# Editing a helical minibinder against an Rha family transcriptional regulator

This site on an Rha family transcriptional regulator poses a mixed chemical problem. Nonpolar patches lie among lysines, arginines and histidines, so a binder has to cover greasy surface while compensating the polar groups it shields from water. All structures and outcomes here are computed estimates, with no experimental test behind them.

Target sequence: MHKTKPKLIQLIHIAKQKLAMDEYSYRAMLERVTGKTSCKEMSVAELMKVEAEMEAKGFKKTSRRNHLPSRKSAVVKSRIAHKIRAIWIEMSKKGLVRDGSETALNKWVRGVVNPILTAQNKPLALNVGALNDQMAGLVLERLKKWQARGNV

Starting binder, 82 residues: SYEELKEFYEELRREFEAEMREFQRELEEQLRRLERNPTEEKREEYLEEVEAYKEVYQRRSRFLTGLAYDMFDEEEIRRLFQ

Computed backbone of the complex, before any changes:
């Protein structure tokens, strides 16, 4: 198996996403391992060192043909997002939520998760469908608790 | 070289576009089935898959954009995204 520079850069970006690294942490890791802040300037040997570092941090390579993020992972997140949306609409019908629109939901979701993501130095969320697994679960649990309080 | 990196990146972008077109065709089939036998359950399932399509598109687009910033300089990015 021959590793080429473009394929190594792609794999590193898959690893960055899987490890949920923010841009600052990613660039700092690149500089620590190679003295360079961009993969473009690296040799194949340097890129292999970066990949090895990311594997040591918990990245597990699942397939050589993983060119793009998985459809299955997105489908799972969409089902959680659907549950969140369903609860939001139900709460709106019962008057617990003033504005039942998707826009209002996403604004509330950002208020819940983005302070946490900022504290973790992670990329901010734009909408309920773009939440990572941890944040999607958090939002769902908070919404269920809110609904339960309003139903009693 | 730029040309070799460009060809690799464009192949990946073409793969993204082909997979998203396939996903879109699957949604169109699901919609046709819903129209032939409408139920609220099938309607909800279809809308969920539409949201999944949008989220996959957005996530993969962000991935490709981030990859470009690690493969190309600013001038090259302007050419690629022209």
């Amino acid at each position: 198996m021959h590793k080429t520079k473009p394929k190594l850069i792609q794999l590193i970006h898959i690893a960055k996403q899987k490890l949920a690294m923010d841009e600052y942490s990613y660039r700092a890791m690149l500089e620590r391992v190679t003295g360079k802040t961009s993969c473009k300037e690296m040799s194949v040997a340097e890129l292999m060192k970066v990949e090895a570092e990311m594997e040591a941090k918990g990245f597990k390579k699942t397939s050589r043909r993983n060119h793009l993020p998985s459809r299955k992972s997105a489908v799972v997140k969409s089902r959680i997002a659907h549950k969140i949306r369903a609860i939001w609409i139900e709460m709106s019908k019962k008057g617990l939520v003033r504005d039942g629109s998707e826009t209002a939901l996403n604004k509330w979701v950002r208020g819940v998760v983005n302070p946490i993501l900022t504290a973790q130095n992670k990329p901010l969320a734009l909408n309920v469908g773009a939440l990572n697994d941890q944040m999607a679960g958090l939002v769902l649990e908070r919404l269920k608790k809110w609904q339960a309080r309003g139903n009693v | 070289s730029y040309e070799e990196l460009k060809e690799f990146y464009e192949e990946l972008r073409r793969e993204f576009e082909a997979e998203m077109r396939e996903f879109q065709r699957e949604l169109e089939e699901q919609l046709r089935r819903l129209e032939r036998n409408p139920t609220e359950e099938k309607r909800e399932e279809y809308l969920e898959e539409v949201e999944a399509y949008k989220e996959v598109y957005q996530r993969r687009s962000r991935f490709l954009t981030g990859l470009a910033y690690d493969m190309f300089d600013e001038e090259e990015i302007r050419r690629l995204f022209q």

The binder meets the target mainly through its first two helices. Each step edits the best design so far and is compared with it.

## Step 1: E26D

The predicted interaction between the target and the E26D variant benefits. On binder helix 1, Glu26 forms a salt bridge with target Arg71; the shorter Asp keeps it and also packs against that arginine. The pose shifts: binder Glu49 reaches target Arg71 and Val75, and binder Glu51 hydrogen-bonds to target Ser78, while binder Leu12 and Val56 lose contacts. The gain may come from this wider reseating. E26D is carried forward.

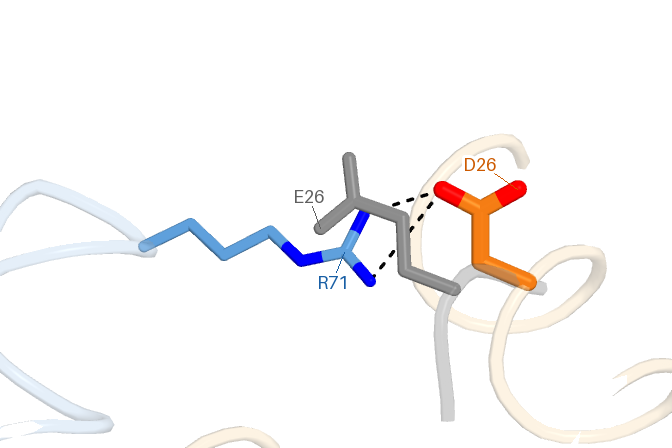
E26D beside target Arg71, with the old side chain gray, the new one orange and the target's residues blue. The close-ups each come from a single predicted structure, whose polar contacts are dashed; the discussion ignores those that don't recur across predictions.

## Step 2: D26W

I'd call D26W a predicted loser for binding the target. The variant cannot be placed with confidence. A bulky, neutral indole cannot replace the salt bridge to target Arg71 that both acids make, which plausibly explains the loss. Asp26 stays.

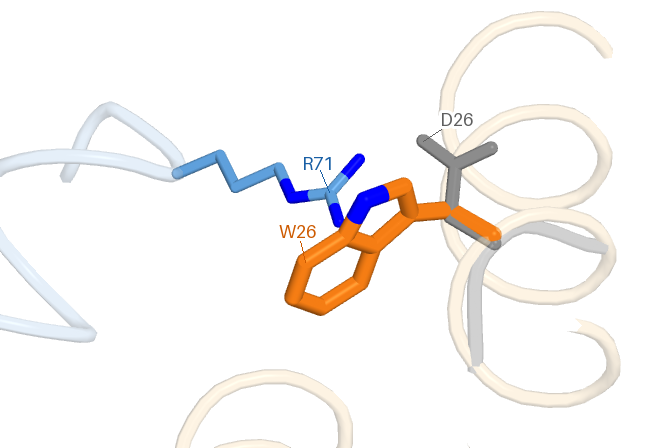
D26W overlaid on the earlier design's pose, near target Arg71.

## Step 3: L5F and Y69R

Flag on L5F with Y69R: predicted affinity gain. In helix 1, Leu5 touches only target Pro6, whereas the broader Phe ring also covers Lys5 and Ile9. In helix 2, Tyr69 grazes target Arg27 and Ser38; Arg instead pairs with target Glu23, though close to the like charge of Arg27. Binder Glu51 loses contacts with target Ser78 and Arg85. Either the packing or the new salt bridge could be responsible, and both edits are kept.

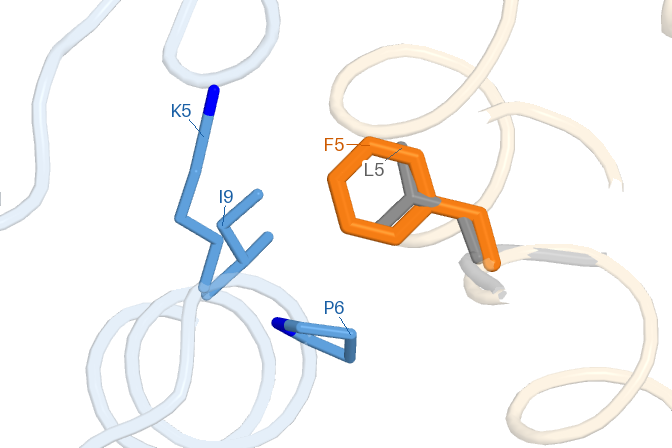
L5F with target Lys5, Pro6 and Ile9.

## Step 4: D70V

Predicted effect on affinity, D70V: strongly detrimental. Asp70, on helix 2, hydrogen-bonds to target His13, Tyr26, Ser38 and the Cys39 backbone, and forms a salt bridge with Arg27. A valine side chain can do none of this, and no reliable pose emerges. The carboxylate appears to anchor this polar cluster, and it stays.

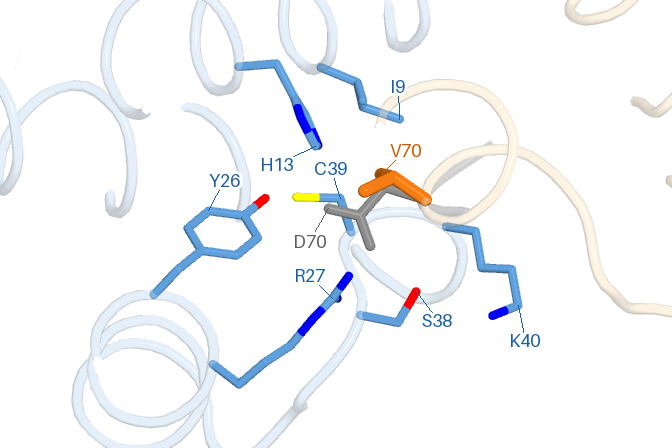
D70V overlaid on the earlier pose, among target His13, Tyr26, Arg27, Ser38 and Cys39.

## Step 5: F63V

The modelled interaction between the target and the F63V variant suffers. Phe63, on helix 2, rests against target His13 and Ile14, while Val contacts Leu68 instead. New backbone hydrogen bonds from binder Arg59 and Gly66 do not make up the difference. A short, branched side chain probably leaves this patch poorly covered. Phe63 is retained.

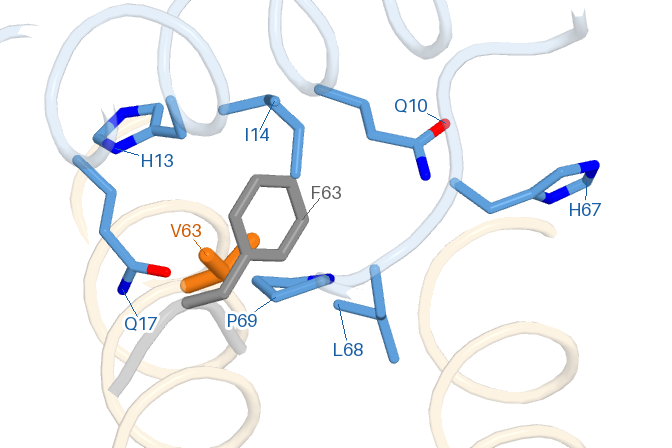
F63V with target His13, Ile14 and Leu68.

## Step 6: R69K

I'd call R69K neutral for predicted binding. Lys keeps the charge but loses the salt bridge to target Glu23, only brushing Arg27 and Ser38. Meanwhile binder Glu51 engages target His82 and Arg85. The lost bridge may be worth little, or these gains may offset it. Arg69 stays.

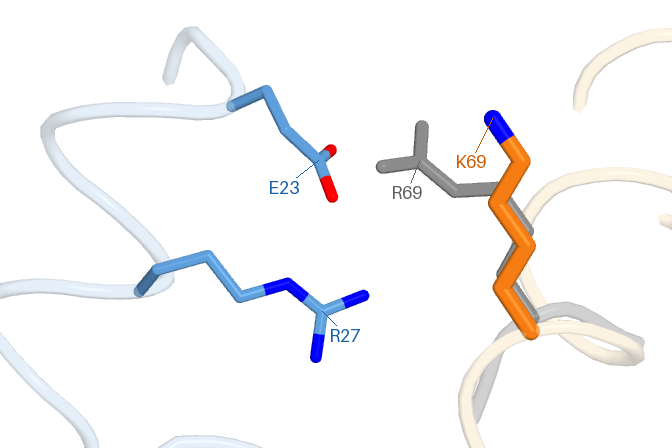
R69K with target Glu23 and Arg27.

## Step 7: F8Y and E48R

Flag on F8Y with E48R: large predicted affinity loss. Tyr8, on helix 1, preserves Phe's packing against target Pro6 and Lys7 and turns the Gln10 contact into a hydrogen bond. On helix 2, Arg48 replaces a salt bridge to target Arg79 with neighboring positive charges, and the backbone hydrogen bond to target Ser78 disappears. Repulsion is the likelier cause, although the pair does not isolate it. Neither edit is kept.

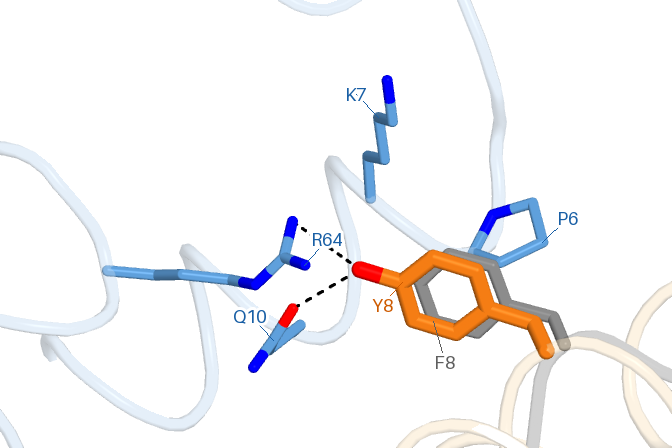
F8Y with target Pro6, Lys7 and Gln10.

## Step 8: E48N and R60L

Effect on affinity, E48N with R60L: none expected. Asn48 hydrogen-bonds to target Ser78 but gives up the bridge to Arg79, which binder Glu45 takes over. Also on helix 2, Leu60 exchanges arginine's hydrogen bond to the target Pro69 backbone for nonpolar contact with Leu68. Each loss seems to find a substitute. The best design so far is unchanged.

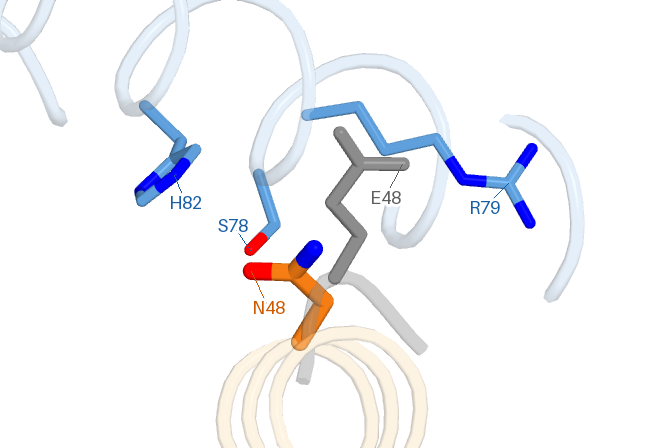
E48N with target Ser78, Arg79 and His82.

## Step 9: F16L and L67H

The predicted interaction suffers badly with F16L and L67H. Beforehand, Phe16 on helix 1 touches target Leu68, and Leu67 on helix 2 lies against target Ile9 and His13. Afterward the pose is too uncertain to read. A polar imidazole may suit leucine's nonpolar seat poorly, but shrinking Phe16 could contribute. Both edits are dropped.

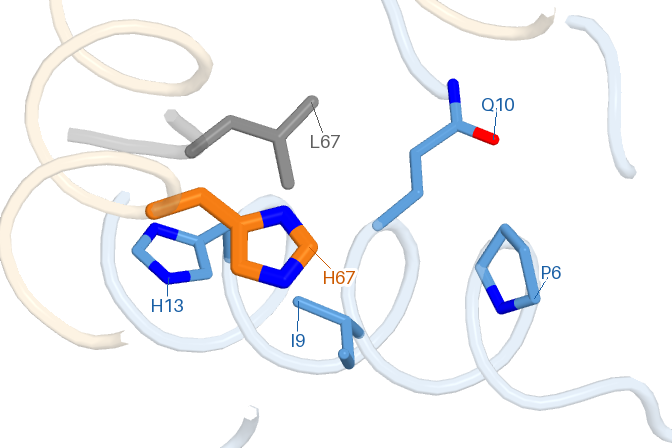
L67H overlaid on the earlier pose, near target Ile9 and His13.

## Step 10: R59V and L67K

I'd call R59V with L67K a heavy loser for predicted binding. Arg59, on helix 2, ordinarily leans on target Pro69, and the variant has no dependable pose. Lys67 would bring a charge against target Ile9 and His13, where shedding water should be costly. A second large loss involving Leu67 casts suspicion on that position, though neither step changes it alone. Neither edit is kept.

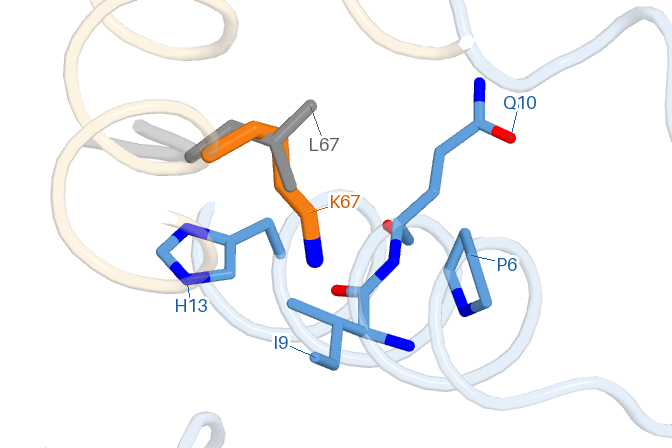
L67K overlaid on the earlier pose, near target Ile9 and His13.

## Step 11: E4K

Flag on E4K: predicted no-op for affinity. Glu4, near the start of helix 1, touches target Pro6, while Lys finds no lasting partner. Charge reversal is probably tolerated because no salt bridge is at stake. Binder Phe16 also leaves target Leu68 without evident cost. Glu4 stays.

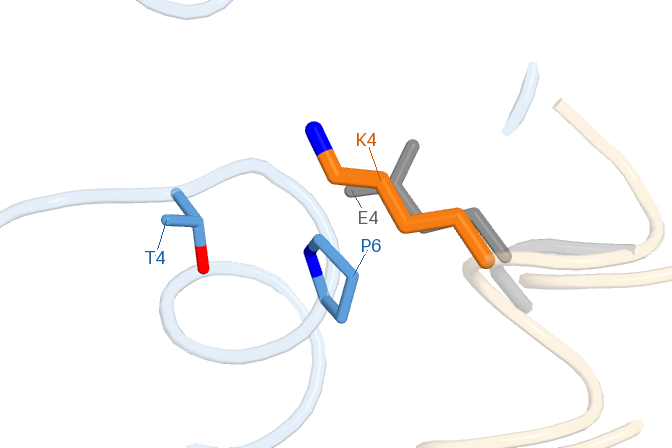
E4K with target Thr4 and Pro6.

## Step 12: F63M and D73E

Effect on affinity, F63M with D73E: none expected. Met63 holds the contacts with target His13 and Ile14 and adds Leu68. Set beside the valine result, this suggests that nonpolar reach matters more than aromaticity. In a binder loop, the longer Glu73 settles against target Lys40, which Asp only skims. Neither edit is carried forward.

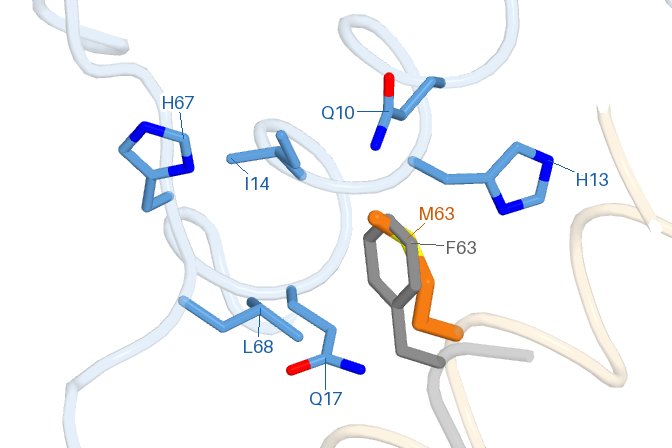
F63M with target His13, Ile14 and Leu68.

## Step 13: F8V and E55D

The modelled interaction benefits from F8V with E55D. The smaller Val8 still meets target Pro6 and Lys7 but releases Gln10. Asp55, on helix 2, keeps glutamate's salt bridge to target Lys77. These local contacts do not explain the gain. Elsewhere, binder Glu51 gains hydrogen bonds to target Ser78 and His82, so the shorter side chains may let helix 2 seat better. Both edits are carried forward.

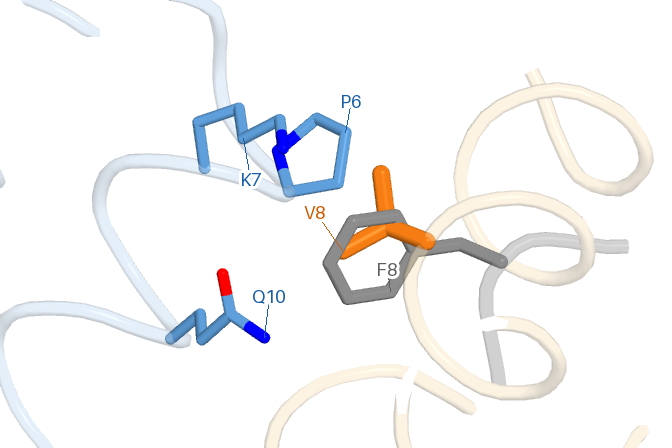
F8V with target Pro6, Lys7 and Gln10.

## Step 14: F23W and Q30L

I'd expect F23W with Q30L to be neutral for binding the target. On helix 1, Trp23 lies against target Arg71 as Phe does, and position 30 has no stable target contact as Gln or Leu. Binder Val56 picks up target Pro69, while binder Asp55 loses its bridge to target Lys77. The larger ring seems to add little, and neither edit is kept.

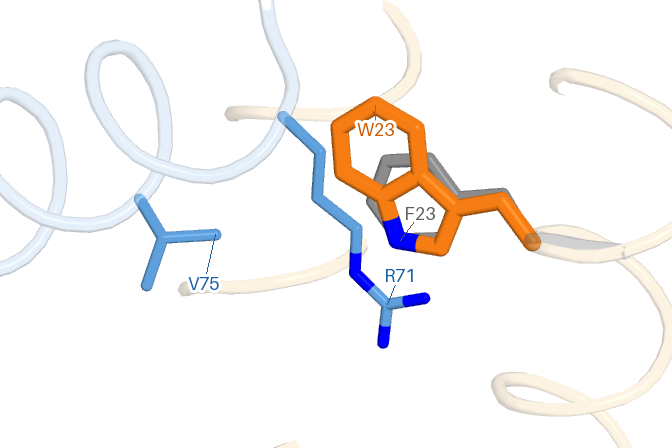
F23W with target Arg71 and Val75.

## Step 15: F23W and L31R

Flag on F23W with L31R: computed affinity about the same. Trp23 again meets target Arg71. Position 31, further along helix 1, has no steady hold on the target before or after, which may be why its new charge is tolerated. Binder Val56 gains target Pro69, and binder Asp26 loses its packing against target Arg71. The best design so far stands.

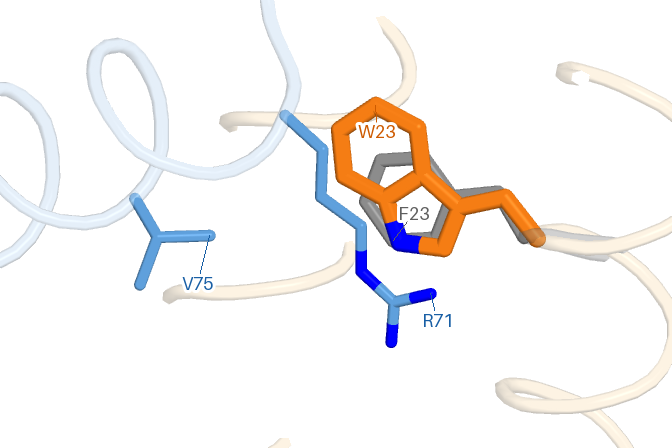
F23W beside target Arg71 and Val75.

## Step 16: F23W and V56W

Effect on affinity, F23W with V56W: none expected. Trp23 now reaches target Val75 as well as Arg71. On helix 2, Val56 makes only glancing contact, whereas Trp covers target Pro69 and Ser70 and hydrogen-bonds to the Pro69 backbone. Binder Glu4, Phe16 and Glu51 lose packing, however, so the added bulk may just redistribute contact. Neither edit is kept.

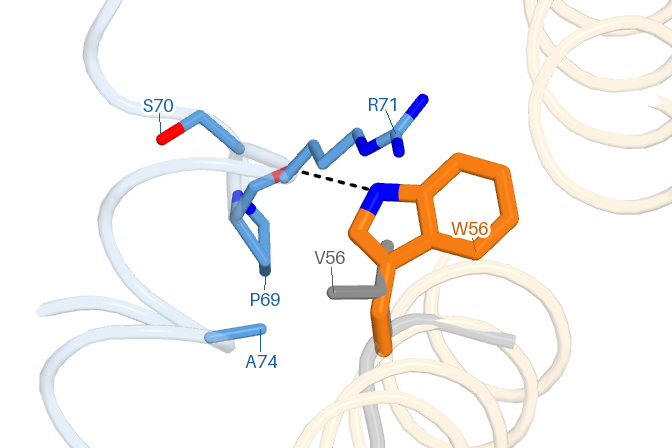
V56W with target Pro69, Ser70, Arg71 and Ala74.

## Step 17: F5Y and E15Q

The predicted interaction is essentially unaffected by F5Y with E15Q. Tyr5 retains target Pro6 and Ile9 but loses Lys5. Also on helix 1, neutral Gln15 gives up glutamate's salt bridge to target Arg65. The ring seems to preserve the useful packing, and that bridge appears dispensable. Neither edit is adopted.

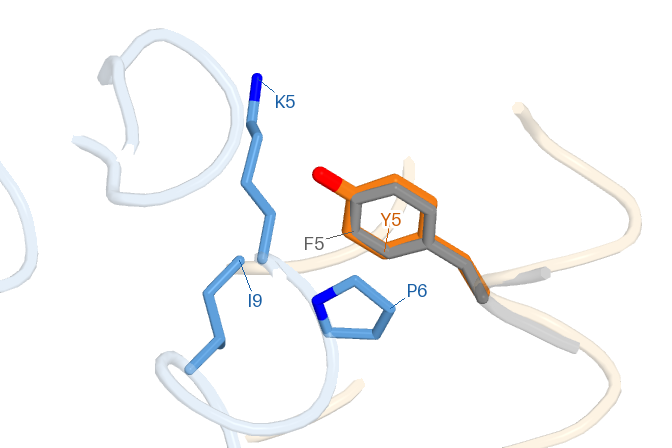
F5Y with target Lys5, Pro6 and Ile9.

## The resulting design

The overall best comes from step 13 and carries L5F, F8V, E26D, E55D and Y69R. It is predicted to bind far better than the start, and its interface is modelled with confidence.

Final sequence: SYEEFKEVYEELRREFEAEMREFQRDLEEQLRRLERNPTEEKREEYLEEVEAYKDVYQRRSRFLTGLARDMFDEEEIRRLFQ

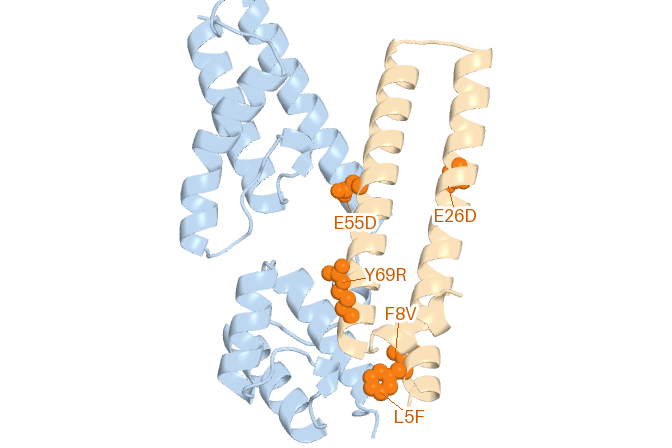
The whole final complex, with the target pale blue, the binder pale orange and side chains that differ from the start as orange spheres.

## What this target wants from a binder

The predictions favor a polar anchor beside nonpolar packing on helix 2. Binder Asp70 ties together target His13, Tyr26, Arg27 and Ser38. Position 63 wants a hydrophobic side chain long enough to cover target His13 and Ile14, either Phe or apparently Met. Leu is favored at 67, against target Ile9 and His13, though that evidence comes from paired edits.

Along the target's basic stretch, the predictions favor acids. Binder position 26 prefers Asp to Glu opposite target Arg71, and binder Glu49, Glu51 and Asp55 pair with target Arg71, Arg85 and Lys77, respectively. Binder position 48 accepts an acid or a neutral amide. Around target Pro6, the favored binder has an aromatic ring at 5 and Val at 8, each introduced alongside another edit.

The models argue against replacing binder Asp26 or Asp70 with nonpolar residues, against shortening position 63 and, less certainly, against polarity at 67 or positive charge at 48. Extra bulk at 23 and 56 brings no predicted gain, so a new contact is best judged together with what shifts across the rest of the interface.